# Editing a minibinder against a Solanum pentatricopeptide repeat protein

The target is a pentatricopeptide repeat-containing protein from Solanum, or possibly one domain of it.

Target sequence: MEKRISRKARTAYASLISLHTNLQNKDEVFRIWKEMKSIFRKVNDIEYSCIISSLLKQGEFGEAMNLYSEWEAVSVTKDTRIANLILAAYIKPK

Starting binder, the first reference: SMFALFLKVLRYFANRIREALEDNDEEHVEAHMNSLIALDKSGELKKIYKEMRKAVKKNSKKMKDDAMMKLKRALVRLIKVYQ

Predicted structure:
């Protein structure tokens, strides 16, 4: 029950981040991210990719780098999803 | 800066490739090298990947170290291309 509820809440936060990214509302994206971190003991790779993708789309490269470094320091997975997301963003035409 | 983030990601992949080679983990050598090969129009990384496959099949520390040295040099070249 607790894990199922947590998964639905994580999906809701990801949807809110996406919504406010599309509205170019970066202050709200940061507020949602901070609330998410305070509620969940562990932030999963999916949530990191969501916030990093949002920050890259908004041109917040300094904060994206901070969050990437945070993810790299705590990650124990061999999943390179977040690293690939950054490579793709770097080589795309601006 | 986005370039600084790009450098961090290249370092991350190099470390993952070294670990996969040490473990003879062909699946992850392939996956990680393919991510880097997408950046390289010269074909150099494809040749290095082929050397890595041979190094894993022979379980040769010398061949693994040689392939990693070539990878690091090729990444320096790619950094200049994307700078």
């Amino acid at each position: 029950m607790e894990k199922r509820i947590s998964r639905k809440a994580r999906t809701a936060y990801a949807s809110l981040i996406s919504l406010h990214t599309n509205l170019q509302n970066k202050d709200e994206v940061f507020r949602i991210w901070k609330e998410m971190k305070s509620i969940f003991r562990k932030v999963n790779d999916i949530e990191y990719s969501c916030i990093i993708s949002s920050l890259l789309k908004q041109g917040e490269f300094g904060e994206a780098m901070n969050l990437y470094s945070e993810w790299e320091a705590v990650s124990v997975t061999k999943d390179t999803r977040i690293a690939n997301l950054i490579l793709a963003a770097y080589i795309k035409p601006k | 800066s986005m370039f600084a983030l790009f450098l961090k990601v290249l370092r991350y992949f190099a470390n993952r490739i070294r670990e996969a080679l040490e473990d003879n983990d062909e699946e992850h050598v392939e996956a990680h090298m393919n991510s880097l090969i997408a950046l390289d129009k010269s074909g150099e990384l494809k040749k290095i990947y082929k050397e890595m496959r041979k190094a894993v099949k022979k379980n040769s520390k010398k061949m693994k170290d040689d392939a990693m040295m070539k990878l690091k040099r090729a990444l320096v070249r790619l950094i200049k291309v994307y700078q």

Every structure and outcome here is computed, with no laboratory measurement behind it.

## Trial 1

Binder Tyr12 touches target Trp71, Glu72, Thr80 and Ala83, while binder Phe13 meets target Thr80, Ala83 and Leu87. What is the net effect of Y12R+F13L on binding?

A predicted gain, and the variant becomes the reference. The arginine keeps target Trp71 and forms a salt bridge with Glu72, while the leucine retains only Ala83. The charge pair may outweigh the lost packing, though either edit could be responsible.

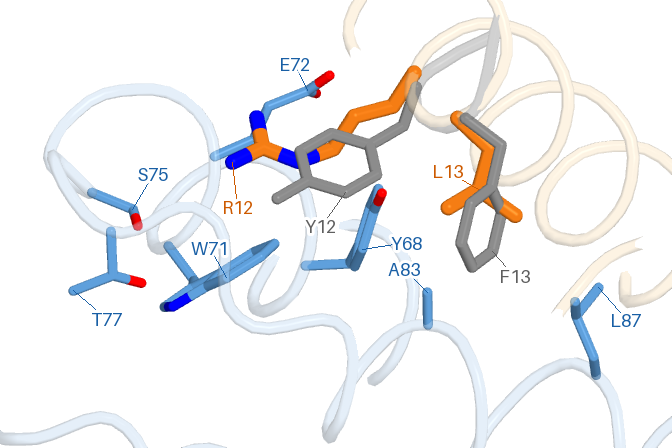
Y12R+F13L near target Trp71, Glu72 and Ala83, with old side chains gray, new ones orange and target residues blue. In every panel, a dashed line is a polar contact in that particular model; the text goes by what most predictions agree on, which may be fewer bonds.

## Trial 2

Binder Val9 sits among target Tyr68, Ala83, Ile86 and Leu87. Binder Tyr82, in helix 4, touches target Tyr90 and Ile91, with a backbone hydrogen bond to Tyr90. Would V9I+Y82V be a step backward?

Yes, predicted binding worsens greatly, and the binder cannot be placed reliably. Isoleucine may crowd a snug site, or valine may lack the tyrosine's reach.

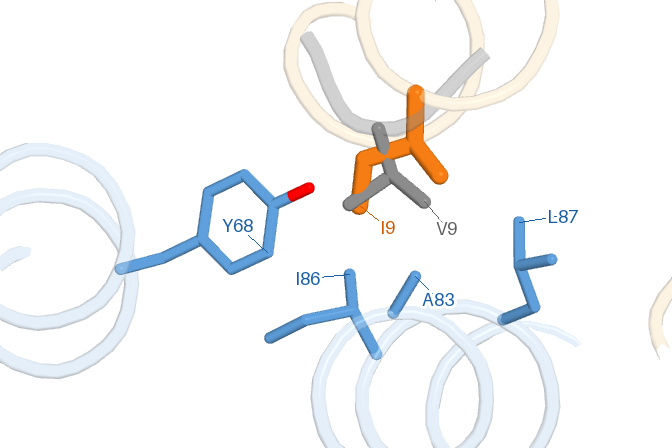
V9I with target Tyr68, Ala83, Ile86 and Leu87.

## Trial 3

Binder Phe6 contacts target Leu87 and Tyr90. Farther along helix 1, Arg12 pairs with target Glu72, Leu13 meets target Ala83, and Arg16 grazes target Ser75 and Thr77. What does F6L+R12K+L13R+R16Q do to affinity?

It sharply lowers predicted affinity, leaving no dependable binding arrangement. A charge placed against the target's nonpolar Ala83 is one possible cause.

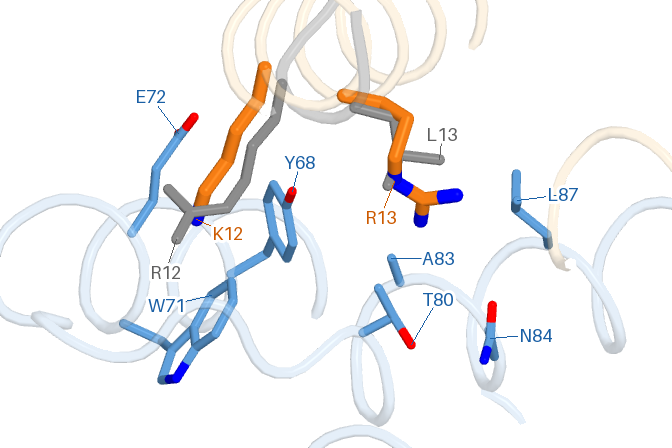
R12K+L13R, overlaid on the reference's pose, near target Glu72 and Ala83.

## Trial 4

In binder helix 2, Glu27 has no lasting target contact and His28 leans on target Lys78. How would E27D+H28D change the interaction?

It is predicted to change little, so the reference stays. Binder Asp27 remains unengaged, and Asp28 touches the lysine without forming a salt bridge, suggesting that this edge contributes little.

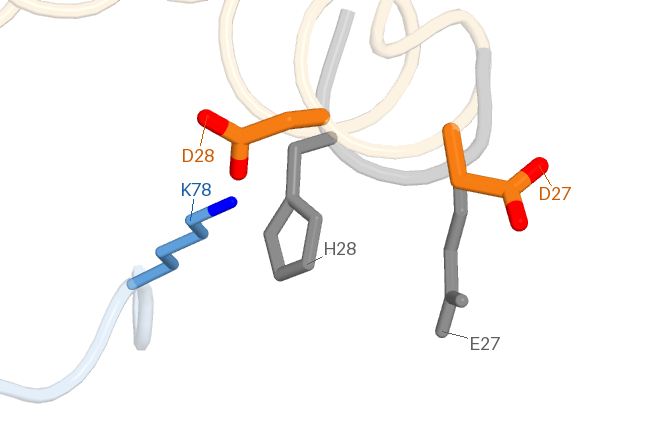
E27D+H28D with target Lys78.

## Trial 5

Binder Arg12 pairs with target Glu72, and binder His28 meets target Lys78. The binder's Arg16 skims target Ser75 and Thr77, and its Ala31 skims target Thr80. Does R12K+R16E+H28Y+A31M outperform the reference?

No, it underperforms in the prediction. The new lysine keeps the salt bridge, tyrosine keeps target Lys78, methionine settles against target Thr80, and glutamate finds no steady partner. These contacts do not clearly explain the loss.

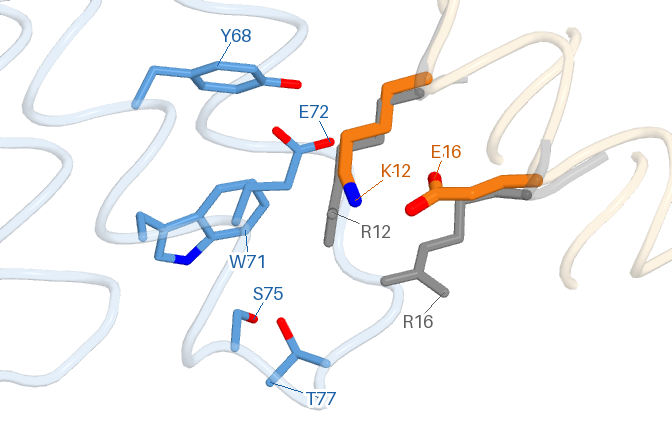
R12K+R16E near target Glu72, Ser75 and Thr77.

## Trial 6

Binder Ala4 brushes target Met65, binder Lys8 lies against target Tyr68 and Ser69, and binder Arg18 has no steady target partner. What is the net effect of A4Q+K8F+R18E?

A gain in predicted binding, making this the reference. Binder Phe8 covers target Met65 and Tyr68, while Gln4 and Glu18 stay peripheral. An aromatic ring plausibly suits that nonpolar surface better than lysine. Other contacts shift too, including a new salt bridge from binder Arg16 to target Glu72, so the credit is uncertain.

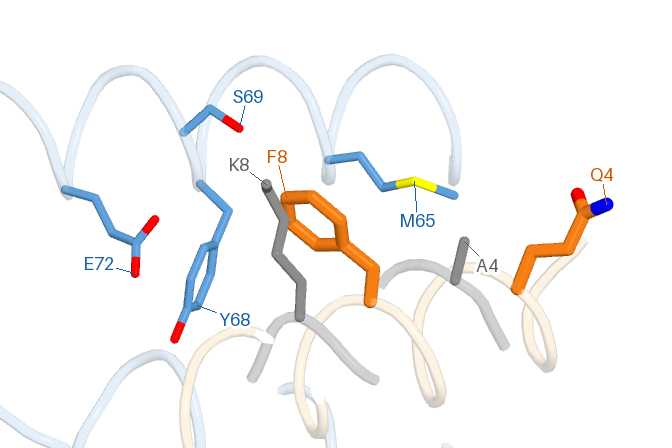
A4Q+K8F near target Met65, Tyr68 and Ser69.

## Trial 7

Binder Leu5 nestles among target Phe61, Met65 and Ile86. Binder Gln4 grazes that methionine, and Phe8 covers it along with target Tyr68. Would Q4M+L5A+F8M be a step backward?

Yes, a large one in the prediction, with no trustworthy placement of the binder. Alanine probably leaves a hydrophobic hollow unfilled, and losing the ring may add to the cost.

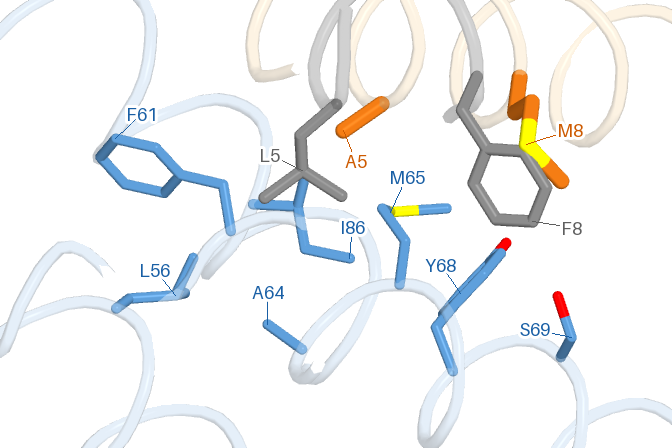
L5A+F8M with target Phe61, Met65, Tyr68 and Ile86.

## Trial 8

Binder Phe8 covers target Met65 and Tyr68, and binder Leu13 meets target Ala83. Binder Arg16 pairs with target Glu72, close to the target's positive Lys78. What does F8M+L13M+R16E do to affinity?

Predicted affinity falls steeply. Both methionines keep their predecessors' partners, and the glutamate forms a salt bridge with target Lys78 instead. That new pair apparently cannot offset what is lost, perhaps the fit of the less flexible side chains.

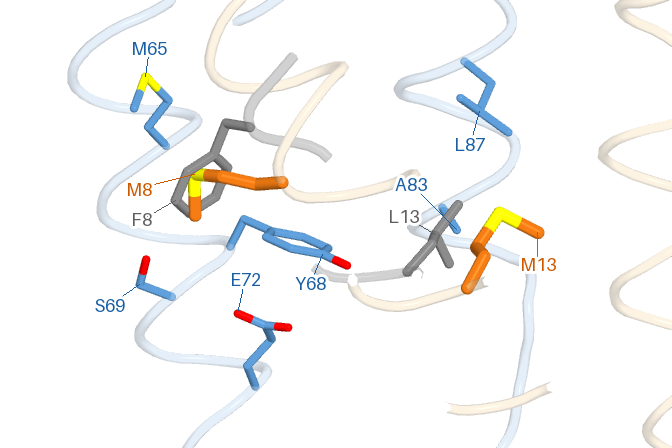
F8M+L13M near target Met65, Tyr68 and Ala83.

## Trial 9

Binder Gln4 brushes target Met65, and binder His28 brushes target Thr77 and Lys78. The binder's Leu7 and Val76 have no steady target contacts. How would Q4E+L7A+H28D+V76P change the interaction?

It is predicted to strengthen it, and all four edits enter the reference. Binder Glu4 still grazes the methionine, while the other new residues stay unengaged. At target Leu87, binder Leu10 takes over from Leu39. The contacts offer no clear explanation, though a proline in helix 4 might shift how the helices sit.

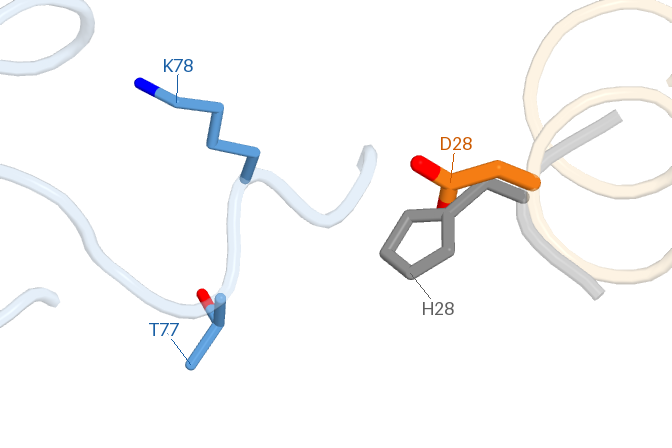
H28D with target Thr77 and Lys78.

## Trial 10

Binder Phe6 now contacts target Leu87, Tyr90 and Ile91, while binder Leu13 and Arg16 meet target Ala83 and Lys78, respectively. Does F6Y+L13K+R16K outperform the reference?

No, its predicted binding is far weaker. The tyrosine loses target Ile91, and both lysines make only glancing contacts. A hydroxyl at position 6 and a charge at 13 are probably costly against nonpolar surface.

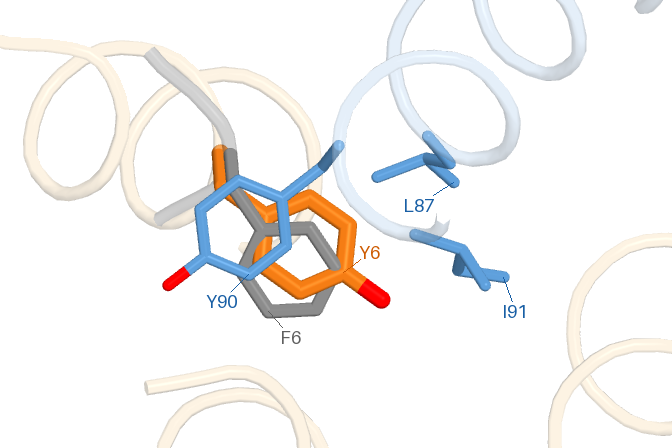
F6Y with target Leu87, Tyr90 and Ile91.

## Trial 11

Binder Phe8 covers target Met65 and Tyr68, and binder Arg16 meets target Lys78. Binder Tyr82 touches target Ile91 and makes a backbone hydrogen bond with Tyr90. What is the net effect of F8L+R16Q+Y82F?

A large predicted loss. Leucine keeps the ring's partners and glutamine grazes target Glu72. Binder Phe82 rests on target Tyr90 without the hydrogen bond, and binder Met2, Phe3 and Leu5 lose contacts, suggesting that the start of helix 1 is less well seated.

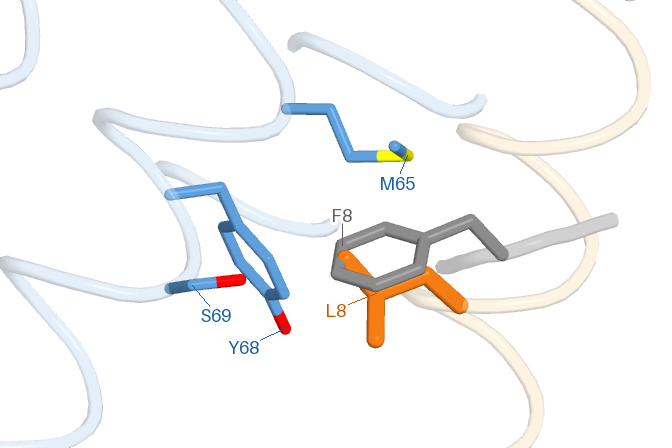
F8L near target Met65, Tyr68 and Ser69.

## Trial 12

Binder Phe6 spans target Leu87, Tyr90 and Ile91, and the binder's terminal Gln83 skims that tyrosine. Would F6T+Q83N be a step backward?

Yes, modelled binding worsens. Threonine retains only target Tyr90, to which binder Asn83 gains a backbone hydrogen bond as binder Tyr82 loses its own. The small polar threonine probably covers this hydrophobic patch poorly.

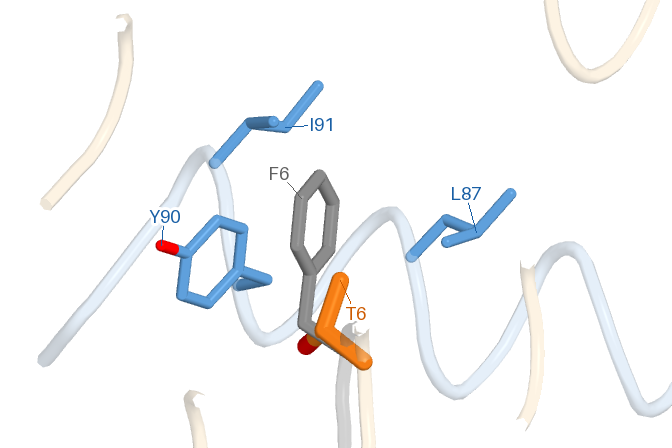
F6T with target Leu87, Tyr90 and Ile91.

## Trial 13

Binder Phe3 leans on target Tyr90, and binder Leu5 sits among target Phe61, Ala64, Met65 and Ile86. Binder Arg12 touches target Tyr68 and pairs with Glu72. What does F3L+L5M+R12Q do to affinity?

It lowers predicted affinity. Leucine scarcely reaches target Tyr90, methionine trades target Phe61 for Leu56, and glutamine replaces the salt bridge with a hydrogen bond. Looser packing and the missing charge may both contribute.

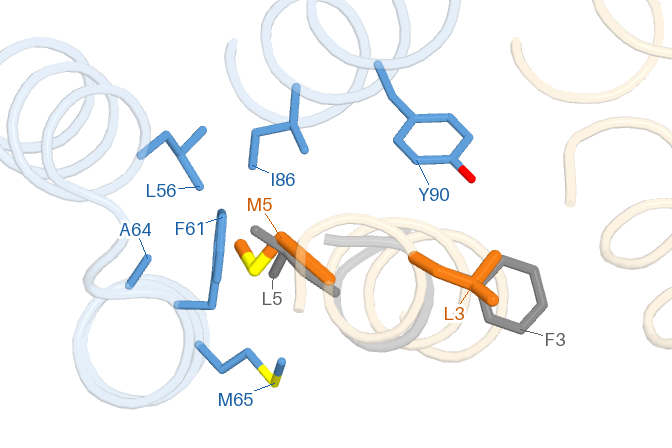
F3L+L5M near target Leu56, Phe61 and Tyr90.

## Trial 14

Binder Phe3 touches target Tyr90, binder Leu10 touches target Leu87, and binder Phe6 reaches both plus target Ile91. How would F3M+F6R+L10F change the interaction?

It is expected to weaken it greatly. Methionine loses hold of the target and arginine keeps only Tyr90, although binder Phe10 still meets target Leu87. Exchanging rings for a flexible chain and a charge likely suits this nonpolar patch badly.

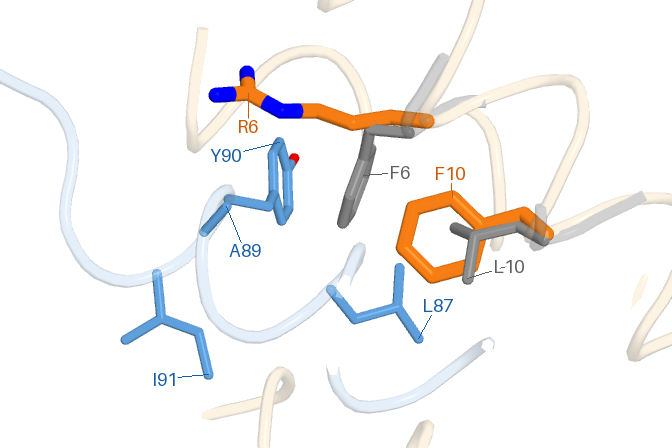
F6R+L10F near target Leu87, Tyr90 and Ile91.

## Trial 15

Binder Phe3 rests on target Tyr90, binder Glu4 grazes target Met65, and binder Leu5 fills the space by target Phe61 and Ile86. Does F3R+E4Y+L5A outperform the reference?

No, it is predicted to fall far short, and no reliable complex emerges. Both variants containing L5A end this way, which points to a need for bulk there, though neither isolates the edit.

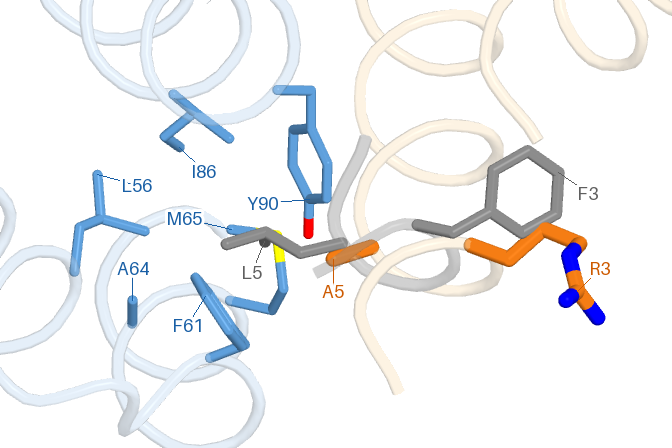
F3R+L5A with target Phe61, Ile86 and Tyr90.

## Trial 16

Binder Ser1 brushes target Phe61, binder Leu13 meets target Ala83, and binder Tyr82 engages target Tyr90 and Ile91. What is the net effect of S1P+L13F+Y82Q?

A large loss in predicted binding. Proline stays peripheral, and phenylalanine adds target Thr80 and Leu87. Glutamine keeps both partners but loses the backbone hydrogen bond to target Tyr90, while binder Ile79 gains one. The contacts alone do not explain the drop.

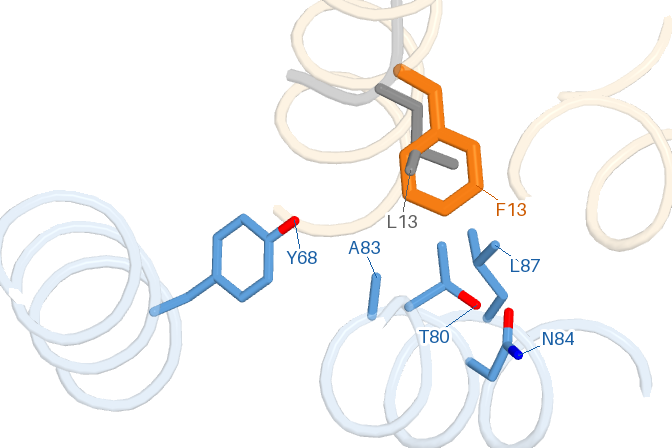
L13F near target Thr80, Ala83 and Leu87.

## Trial 17

Binder Phe8 covers target Met65 and Tyr68, and binder Arg12 pairs with target Glu72. The binder's Asp28 and Pro76 lack steady target contacts. Would F8Q+R12H+D28F+P76V be a step backward?

Yes, computed binding is much worse. Glutamine gives up target Met65 and hydrogen-bonds to Ser69, while histidine hydrogen-bonds to target Glu72. Phenylalanine reaches target Lys78, and valine stays unengaged. The new hydrogen bonds seem poor substitutes for aromatic packing and a salt bridge.

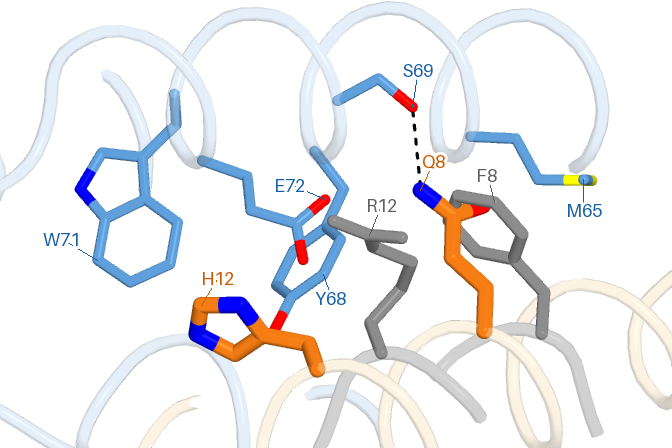
F8Q+R12H near target Met65, Ser69 and Glu72.

## Trial 18

Binder Arg12 lies along target Tyr68 and pairs with Glu72, while binder Leu13 meets target Ala83. What does R12I+L13F do to affinity?

Predicted affinity drops sharply, and the binder's placement becomes uncertain. The starting design accommodates Phe13 beside an uncharged tyrosine, so the trouble may be that isoleucine supplies neither arginine's charge nor tyrosine's broad surface.

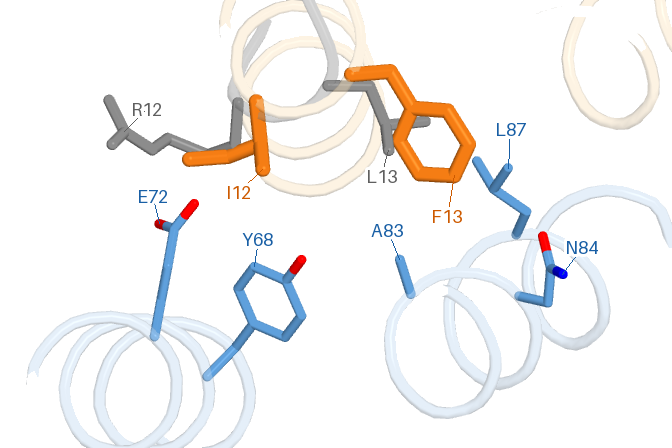
R12I+L13F with target Tyr68, Glu72 and Ala83.

## The resulting design

The best design is the reference from trial 9, which is predicted to bind far better than the start. Relative to the start, it carries A4E+L7A+K8F+Y12R+F13L+R18E+H28D+V76P.

Final sequence: SMFELFAFVLRRLANRIEEALEDNDEEDVEAHMNSLIALDKSGELKKIYKEMRKAVKKNSKKMKDDAMMKLKRALPRLIKVYQ

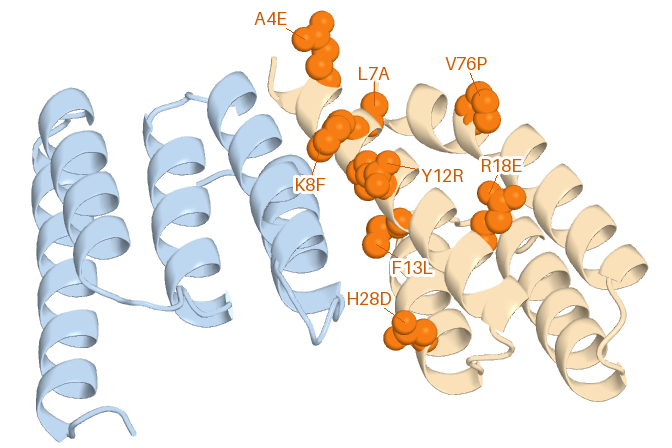
The final complex, with the target pale blue, the binder pale orange and side chains that differ from the start as orange spheres.

## What this target wants

The predictions favor a hydrophobic face on binder helix 1, although every trial combines edits, so preferences at single positions are inferences. Binder Met2 and Leu5 gather around target Phe61, binder Phe3 and Phe6 meet target Tyr90, and binder Phe8 covers target Met65 and Tyr68. The binder's aliphatic Val9, Leu10 and Leu13 continue that face over target Ala83 and Leu87.

At the rim, the predictions favor arginine at binder position 12, paired with target Glu72, and another at 16. The best design also keeps hydrogen bonds from binder His32, Ser35 and Tyr82 to target Lys78, Asn84 and Tyr90, respectively.

The predictions disfavor variants that shrink binder Leu5, replace Phe3, Phe6, Phe8 or Tyr82, put a positive charge at position 13, or give up either rim arginine, even when they gain contacts elsewhere.